A nanobody against an IS200-like transposase domain

How does a binder grip a helical surface on which oily side chains lie among charged ones? Burying the first kind is generally favorable, while burying the second is costly unless a partner replaces the lost water. That is the problem posed by our target, a transposase IS200-like domain-containing protein from the Parcubacteria group.

The target sequence is: MTRTDIEAKEGLWYWYHNISECYYHIQITVKYRKSLLNPETEKLILMALSGFKERFAIDIHEVGFDKDHLHILCRFLPKYSGGQVIGMIKSITASHIFKFIPTIKKDLWGGEFWTDGYYIATTGGKGNKAVIEQYIRNQGRNKDISQLKLFNI

The starting nanobody is: DVQLVESGGGLVQAGGSLRLSCAASGFTFSKYFMYWGRQAPGKGREWVSGITDRGDLPAYASSVKGRFTISRDNAKNTLYLQMNNLKPEDTALYYCVKEKDPDDLSYLFDDDSLYWGQGTQVTVSS

Modelled complex:
Amino acid sequence: MTRTDIEAKEGLWYWYHNISECYYHIQITVKYRKSLLNPETEKLILMALSGFKERFAIDIHEVGFDKDHLHILCRFLPKYSGGQVIGMIKSITASHIFKFIPTIKKDLWGGEFWTDGYYIATTGGKGNKAVIEQYIRNQGRNKDISQLKLFNI
Amino acid sequence: DVQLVESGGGLVQAGGSLRLSCAASGFTFSKYFMYWGRQAPGKGREWVSGITDRGDLPAYASSVKGRFTISRDNAKNTLYLQMNNLKPEDTALYYCVKEKDPDDLSYLFDDDSLYWGQGTQVTVSS
Repeated sequence: MTRTDIEAKEGLWYWYHNISECYYHIQITVKYRKSLLNPETEKLILMALSGFKERFAIDIHEVGFDKDHLHILCRFLPKYSGGQVIGMIKSITASHIFKFIPTIKKDLWGGEFWTDGYYIATTGGKGNKAVIEQYIRNQGRNKDISQLKLFNI
Repeated sequence: DVQLVESGGGLVQAGGSLRLSCAASGFTFSKYFMYWGRQAPGKGREWVSGITDRGDLPAYASSVKGRFTISRDNAKNTLYLQMNNLKPEDTALYYCVKEKDPDDLSYLFDDDSLYWGQGTQVTVSS
């Protein structure tokens, strides 16, 4: 396999730039710690995240929810900063929620669904990646199903 | 250049059904999320339904969930809305809506850059 070939498997972030396994664990929180993550809003979030890989080259590998947190394991090309990727996730998911559940703004005094803050960390290596994958999967998504969950199959 | 032409509206009795179509041209239809919006007389626009570029994930406003079904045919560049069990409050001008260019990073900062069709009138009599 040449260094100019974009590896079809997982090599896209490259081995041709000496990029190690650069998976990121992202966590964002609903504004005011409201318990607004339920099956309806979760479906809209999954819809909004659909196609991130094809449309933006952002590989959403795992998604997990709880009452007020969204957990994402992802990787993306070096042209993005972590802040840019988090901004895209927040904006696109909030837009879909507000489109289809506009009454949710009654609980959100600034018209913002997510807080300004975030958590982001690299996995650090294979062992850390596997542990983080299992943690996120246990938040309500199986690894084998996570891509299907994003596409609601 | 971008064209969205809605059809299939009309007058129908409450409890009836209609199927709306939107013929899209001037862009690569299969790369874009598509939506239906509507505007009732004297009211603002509201979102009715949306669907992913691949057609695999639909979304619905609570007022239409269980009654309306969105679909798309990417080979025919056509968006559909099947409307069942219609109610007088469904009376509105229905619009086909194209999302922003997904390759444009300004997408994150300008939600108002949506392309709306001309609309097709749906009137539901009691």

Numbering runs sequentially along each chain, without an antibody scheme. Every structure and effect here is a model's prediction, untested by experiment.

At the start, the binder's Phe33, Thr52, Leu57 and Ala59 gather around the target's Met47. Binder Tyr35 hydrogen-bonds to target His96, and framework Trp47 lies against target Lys99 and Phe100. Salt bridges join binder Lys65 to target Glu40, and binder Glu99 to target Arg55. Each mutant is made from the running best and compared with it, and all changes are in the binder.

1. We begin in CDR1 with p.Tyr35Phe, which brings a large predicted loss. The tyrosine hydrogen-bonds to the target's His96 and rests against its Lys99 and Phe100, whereas the mutant cannot be placed reliably on the target. Phenylalanine keeps the ring and lacks only the hydroxyl, so the bond to His96 probably helps hold the complex in register.

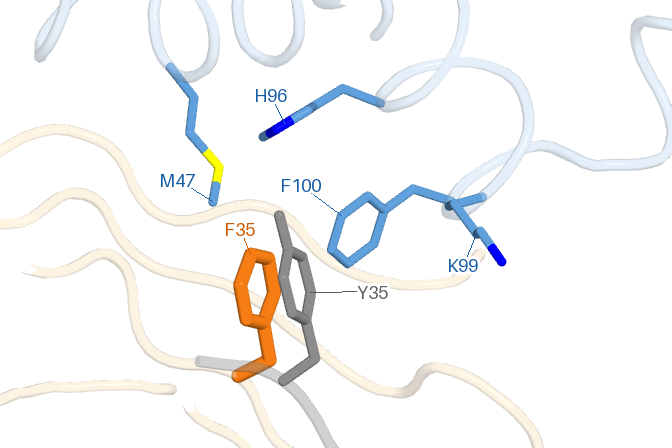
The p.Tyr35Phe change, with the old side chain gray, the new one orange and target Met47, His96, Lys99 and Phe100 blue. These views use one predicted model apiece and draw its polar contacts as dashes; some don't hold up in repeat predictions, and the text doesn't count them.

2. With p.Leu57Val, in CDR2, the predicted effect is negative. Leucine touches the target's Met47 and Leu150, and with valine the binding mode becomes uncertain. Both residues are hydrophobic, but valine is shorter and branches nearer the backbone, so reach and shape may matter here as well as oiliness.

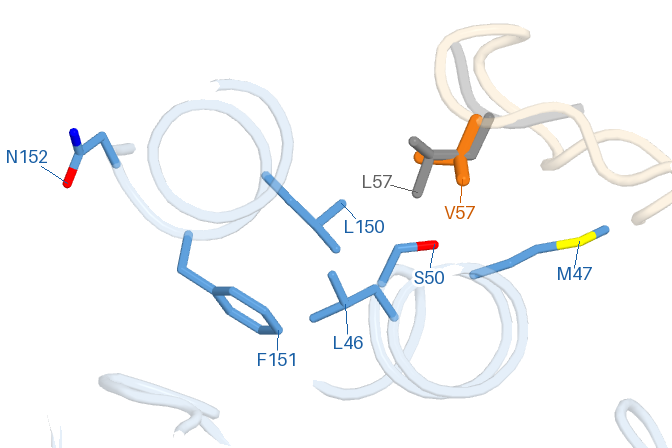
The p.Leu57Val change near target Met47, Ser50 and Leu150.

3. Moving to CDR3, p.Leu114Tyr ranks better. The leucine has no persistent contact with the target, while the tyrosine lies against target Lys99 and hydrogen-bonds to it. That pairing plausibly explains the gain, since lysine offers a hydrocarbon stem for a ring and a charged tip for a hydroxyl. Binder Phe33 also picks up target Gly51. This mutant becomes the running best.

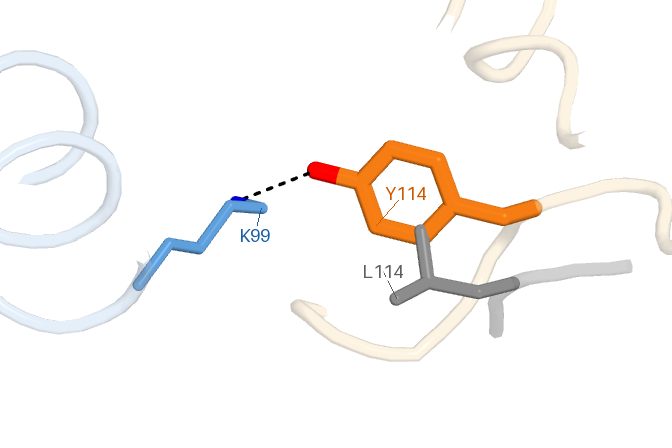
The p.Leu114Tyr change beside target Lys99.

4. Combining p.Tyr35Trp with p.Leu105Ile gives a large predicted loss. No dependable pose emerges, so Tyr35's bond to target His96 has no visible replacement. Leu105, in CDR3, has no regular partner at this stage, which makes position 35 the likelier cause, although the changes are not separated. Like phenylalanine, tryptophan lacks the hydroxyl, and it adds bulk too.

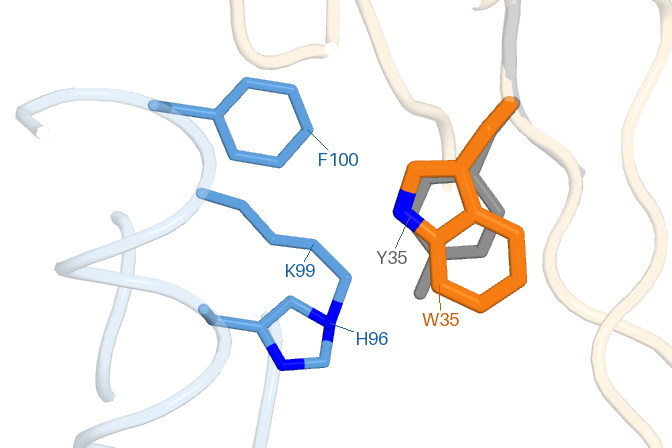
The p.Tyr35Trp change, laid onto the earlier design's pose, with target His96, Lys99 and Phe100.

5. For p.Pro58Ala, in CDR2, the predicted effect is positive. Proline only grazes the target's Lys43, and alanine only grazes its Met47, so the contacts do not explain the result. Releasing proline's backbone constraint might help the neighboring Leu57 and Ala59 settle. We carry Ala58 forward.

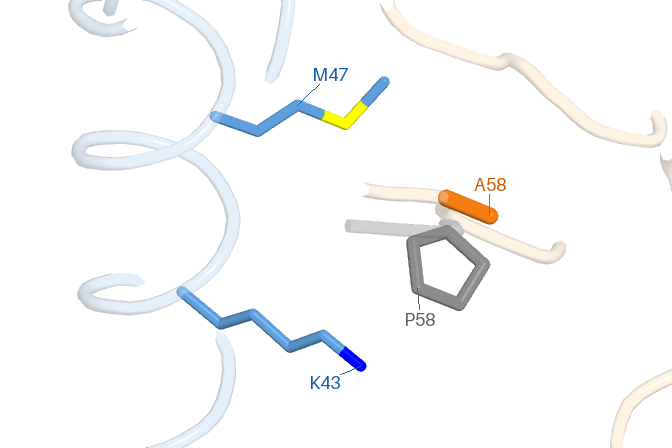
The p.Pro58Ala change near target Lys43 and Met47.

6. Also in CDR2, p.Asp53Pro ranks about level with the running best. The aspartate sits close to the target's Glu54, a meeting of like charges, and proline removes that without finding a partner. Binder Phe33, Tyr35 and Arg54 gain packing on target Ala48, His96 and Glu54, respectively, while binder Leu105 loses target Tyr80. These effects may cancel, and Asp53 stays.

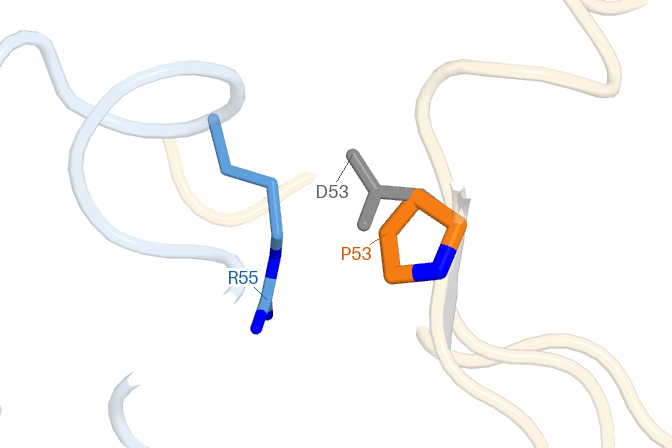
The p.Asp53Pro change near target Arg55, with the old binder laid onto the new pose.

7. The CDR3 change p.Phe109Tyr is predicted to be roughly neutral. Phenylalanine rests on the target's Gly87, while tyrosine makes no lasting contact. The added hydroxyl finds no target partner, and the lost packing appears to be worth little. We keep Phe109.

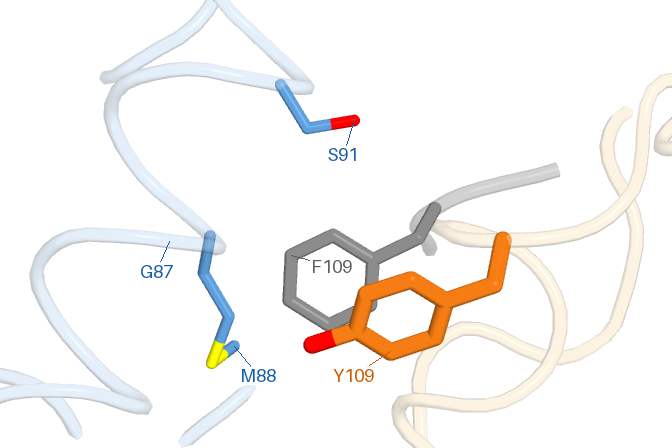
The p.Phe109Tyr change near target Gly87, Met88 and Ser91.

8. Together, p.Ala58Leu, p.Ala59Trp and p.Leu105His rank far worse. In the running best, Ala58 brushes the target's Met47, Ala59 fits against its Met47 and Phe100, and Leu105 lies on its Tyr80 and Met88. The mutant has no trustworthy pose. Tryptophan may overfill the space that suits Ala59, but the larger residue at 58 or the more polar one at 105 could also be responsible.

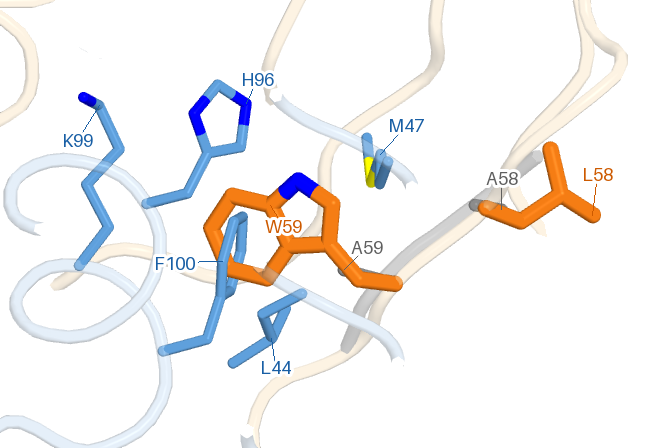
The p.Ala59Trp and p.Ala58Leu changes, laid onto the earlier design's pose, with target Leu44, Met47 and Phe100.

9. The set p.Lys31Tyr, p.Glu99Phe and p.Leu105Phe produces a large predicted loss. Position 31 trades a faint touch on target Arg55 for packing on target Arg3 and Thr4. Position 105 keeps target Met88 but loses Tyr80, and binder Phe109 gains target Ser91. The new Phe99 still lies against Arg55, but cannot balance its charge as glutamate does. The missing salt bridge is a plausible cause, though it is not tested alone.

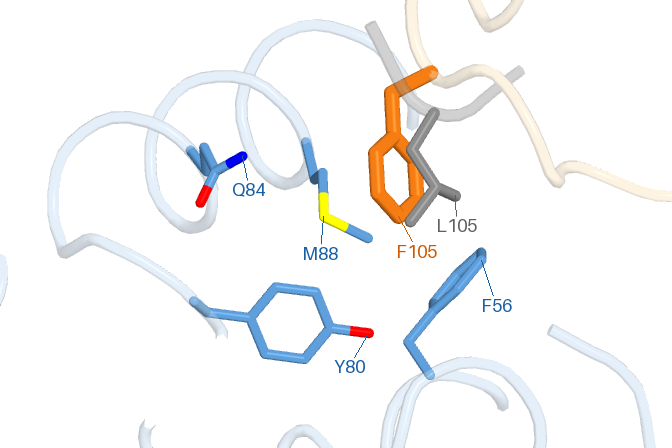
The p.Leu105Phe change among target Phe56, Tyr80, Gln84 and Met88.

10. With p.Tyr32Trp, p.Leu105Tyr and p.Asp110Thr, we get a predicted gain. In CDR1, Tyr32 has no consistent partner, while tryptophan just reaches the target's Arg55. Position 105 moves from target Tyr80 and Met88 to Phe56, pairing aromatic side chains. Position 110 has no stable contact before or after. This comparison cannot divide the credit, and all three changes enter the running best.

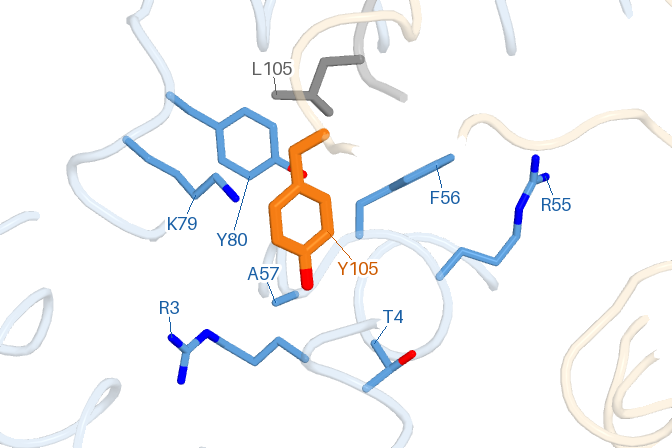
The p.Leu105Tyr change near target Arg55, Phe56 and Tyr80, with the old binder laid onto the new pose.

11. Lengthening a CDR3 acid with p.Asp104Glu leaves the ranking essentially unchanged. Neither side chain holds on to the target. Nearby, binder Tyr107 gains target Met88 while binder Tyr105 loses target Phe56, perhaps an even exchange. Asp104 remains.

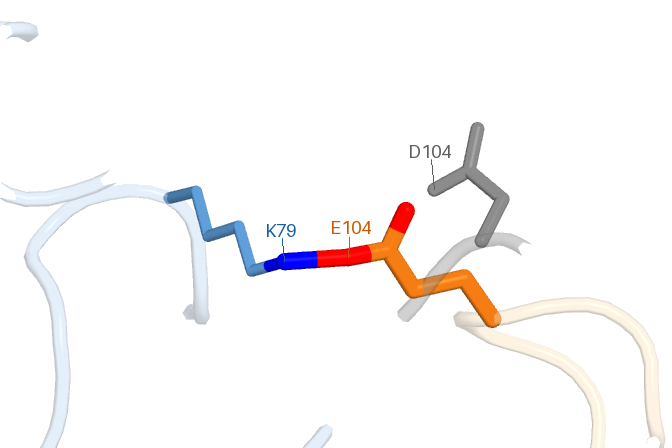
The p.Asp104Glu change near target Lys79.

12. Further along CDR3, p.Asp112His makes no appreciable predicted difference. The aspartate has no settled contact, whereas histidine hydrogen-bonds to the target's Ser91 and packs against its Ser95. A new hydrogen bond need not pay, possibly because these polar groups are already well served by water. We retain Asp112.

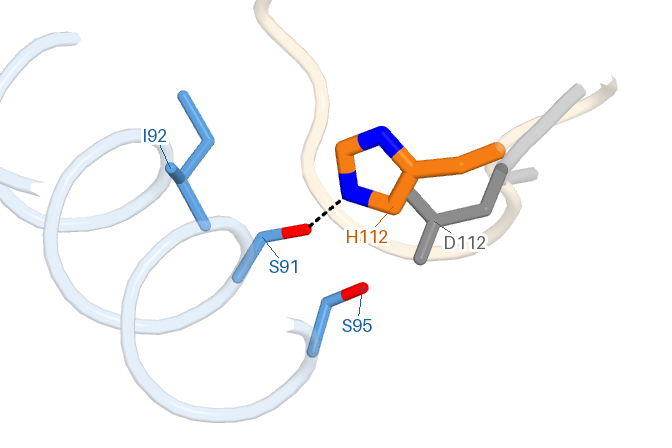
The p.Asp112His change beside target Ser91, Ile92 and Ser95.

13. Back in CDR2, the predicted effect of p.Gly50Arg is strongly negative. Glycine sits at the edge of contact with the target's Met47 and Phe100, and the arginine mutant finds no convincing placement. A long, charged side chain probably has too little room beside these hydrophobic residues, and burying its charge would add to the cost.

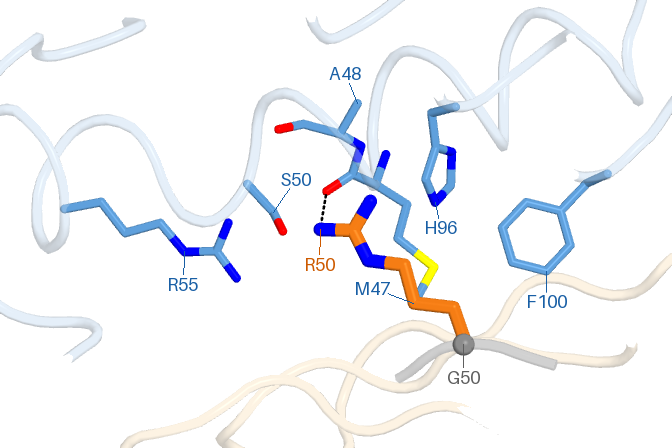
The p.Gly50Arg change among target Met47, Arg55, His96 and Phe100.

14. The combination of p.Gly50Tyr, p.Ala59Val and p.Tyr105Gly ranks far worse. Tyr50 packs on the target's Leu44, Met47, His96 and Phe100 and hydrogen-bonds to His96, while Val59 adds Leu44 to alanine's contacts. Binder Trp47 also gains Phe100. However, the pose shifts, binder Lys65 loses its salt bridge to target Glu40, and Gly105 gives up target Phe56. Extra bulk at 50 may displace the binder, consistent with the arginine result, but the other changes could contribute.

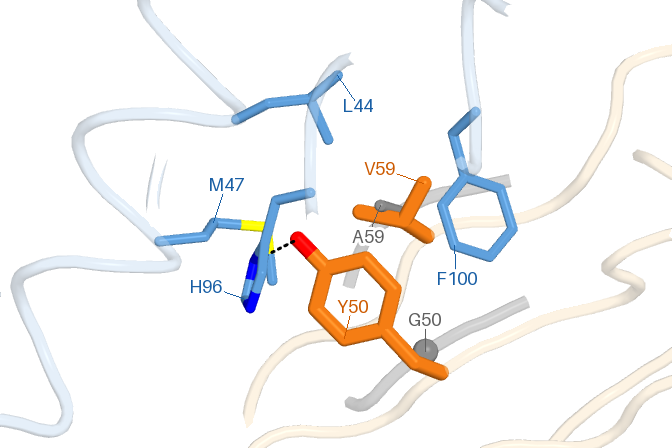
The p.Ala59Val and p.Gly50Tyr changes with target Leu44, Met47, His96 and Phe100.

15. Next, p.Phe109Glu yields neither a clear predicted gain nor a loss. Phe109 has no steady partner in the current running best, and glutamate touches and hydrogen-bonds to the target's Ser95. Meanwhile, binder Tyr105 loses target Phe56. Taken with the earlier tyrosine, this suggests a tolerant position, and phenylalanine stays.

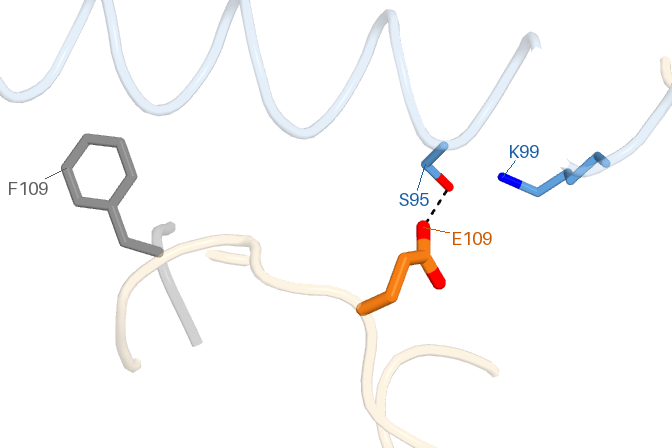
The p.Phe109Glu change near target Ser95 and Lys99, with the old binder laid onto the new pose.

16. The reversion p.Trp32Tyr brings a predicted loss. Tryptophan's light contact with the target's Arg55 disappears, and tyrosine supplies nothing in its place. This isolates a change from mutant 10 and shows that Trp32 contributes in this background. Its broader ring may better reach arginine's flat, charged end, though so faint a contact may not be the whole explanation. Trp32 is kept.

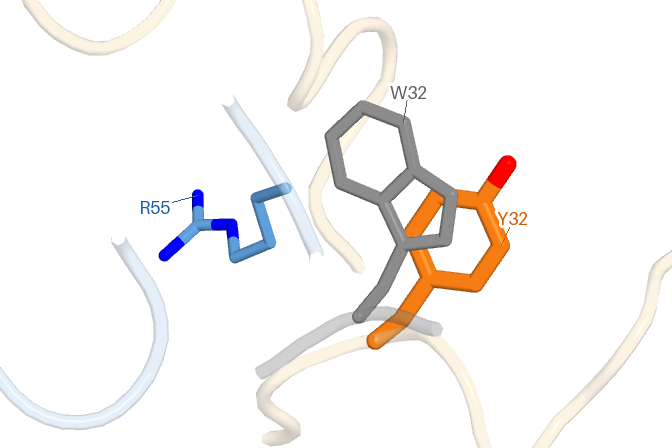
The p.Trp32Tyr change beside target Arg55.

17. For p.Leu57Arg, the predicted effect is sharply negative. Leucine lies on the target's Met47, and with arginine the complex has no well-defined arrangement. Since the shorter valine also loses ground, the position seems to need both nonpolar character and something like leucine's shape.

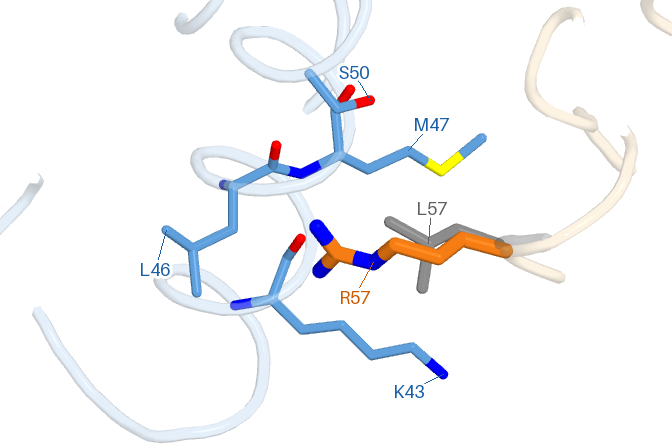
The p.Leu57Arg change, laid onto the earlier design's pose, with target Lys43, Leu46, Met47 and Ser50.

18. The pair p.Thr52Ser and p.Pro102Ile ranks better. In CDR2, threonine packs on the target's Met47, while the smaller serine only skims Met47 and Ser50. In CDR3, neither Pro102 nor Ile102 maintains a target contact at this stage. The contacts at these positions do not account for the gain, and neither change can be credited alone. Both are carried forward.

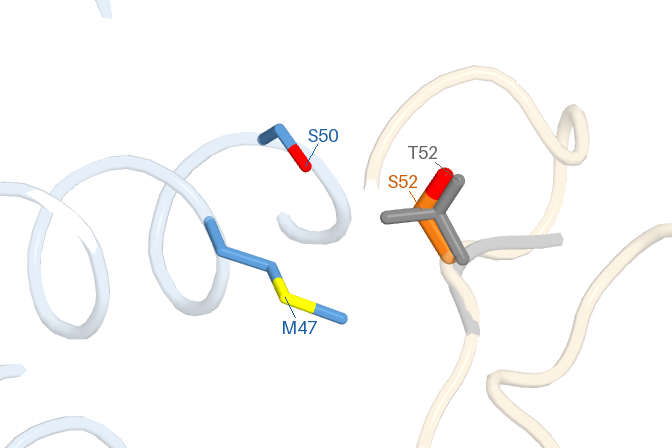
The p.Thr52Ser change near target Met47 and Ser50.

That last mutant is the overall best. It carries p.Tyr32Trp, p.Thr52Ser, p.Pro58Ala, p.Pro102Ile, p.Leu105Tyr, p.Asp110Thr and p.Leu114Tyr, ranks far better than the start and has a confidently predicted interface.

Its sequence is: DVQLVESGGGLVQAGGSLRLSCAASGFTFSKWFMYWGRQAPGKGREWVSGISDRGDLAAYASSVKGRFTISRDNAKNTLYLQMNNLKPEDTALYYCVKEKDIDDYSYLFTDDSYYWGQGTQVTVSS

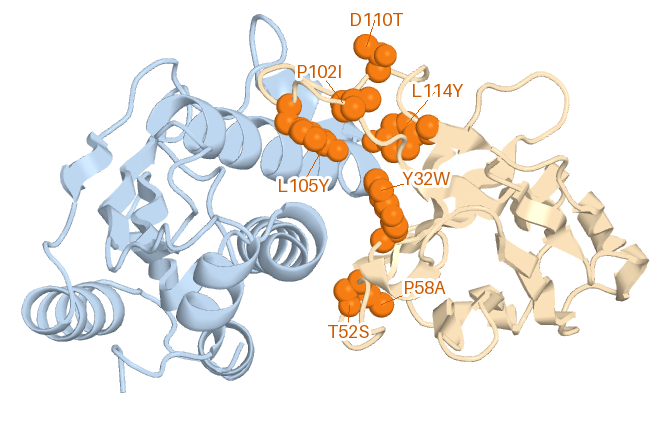
The whole final complex, with the target pale blue, the binder pale orange and side chains that differ from the start shown as orange spheres.

So what does this target want? The predictions favor a close, nonpolar fit around its Met47, supplied by binder Phe33, Leu57 and Ala59, with glycine at position 50. They favor tyrosine at 35, hydrogen-bonded to target His96, and tyrosine at 114, which meets target Lys99 with both packing and a hydrogen bond. Binder Trp47 also covers that lysine.

At target Arg55, the favored design pairs the charge of Glu99 with the broad ring of Trp32, while Lys65 bridges to target Glu40. In the final model, binder Tyr105 also hydrogen-bonds to Arg55, packs on target Phe56, Met88 and Ile92, and makes a backbone hydrogen bond with Ser91, although its own contribution is never isolated.

The predictions argue against removing the hydroxyl at 35, shortening or charging Leu57, and putting bulk at 50. Less certainly, they discourage enlarging Ala59 or giving up either salt bridge. New hydrogen bonds to the target's Ser91 or Ser95 from positions 112 and 109 bring no clear predicted benefit. The favored designs preserve the fit around Met47 and His96 and add aromatic side chains beside the target's positive charges.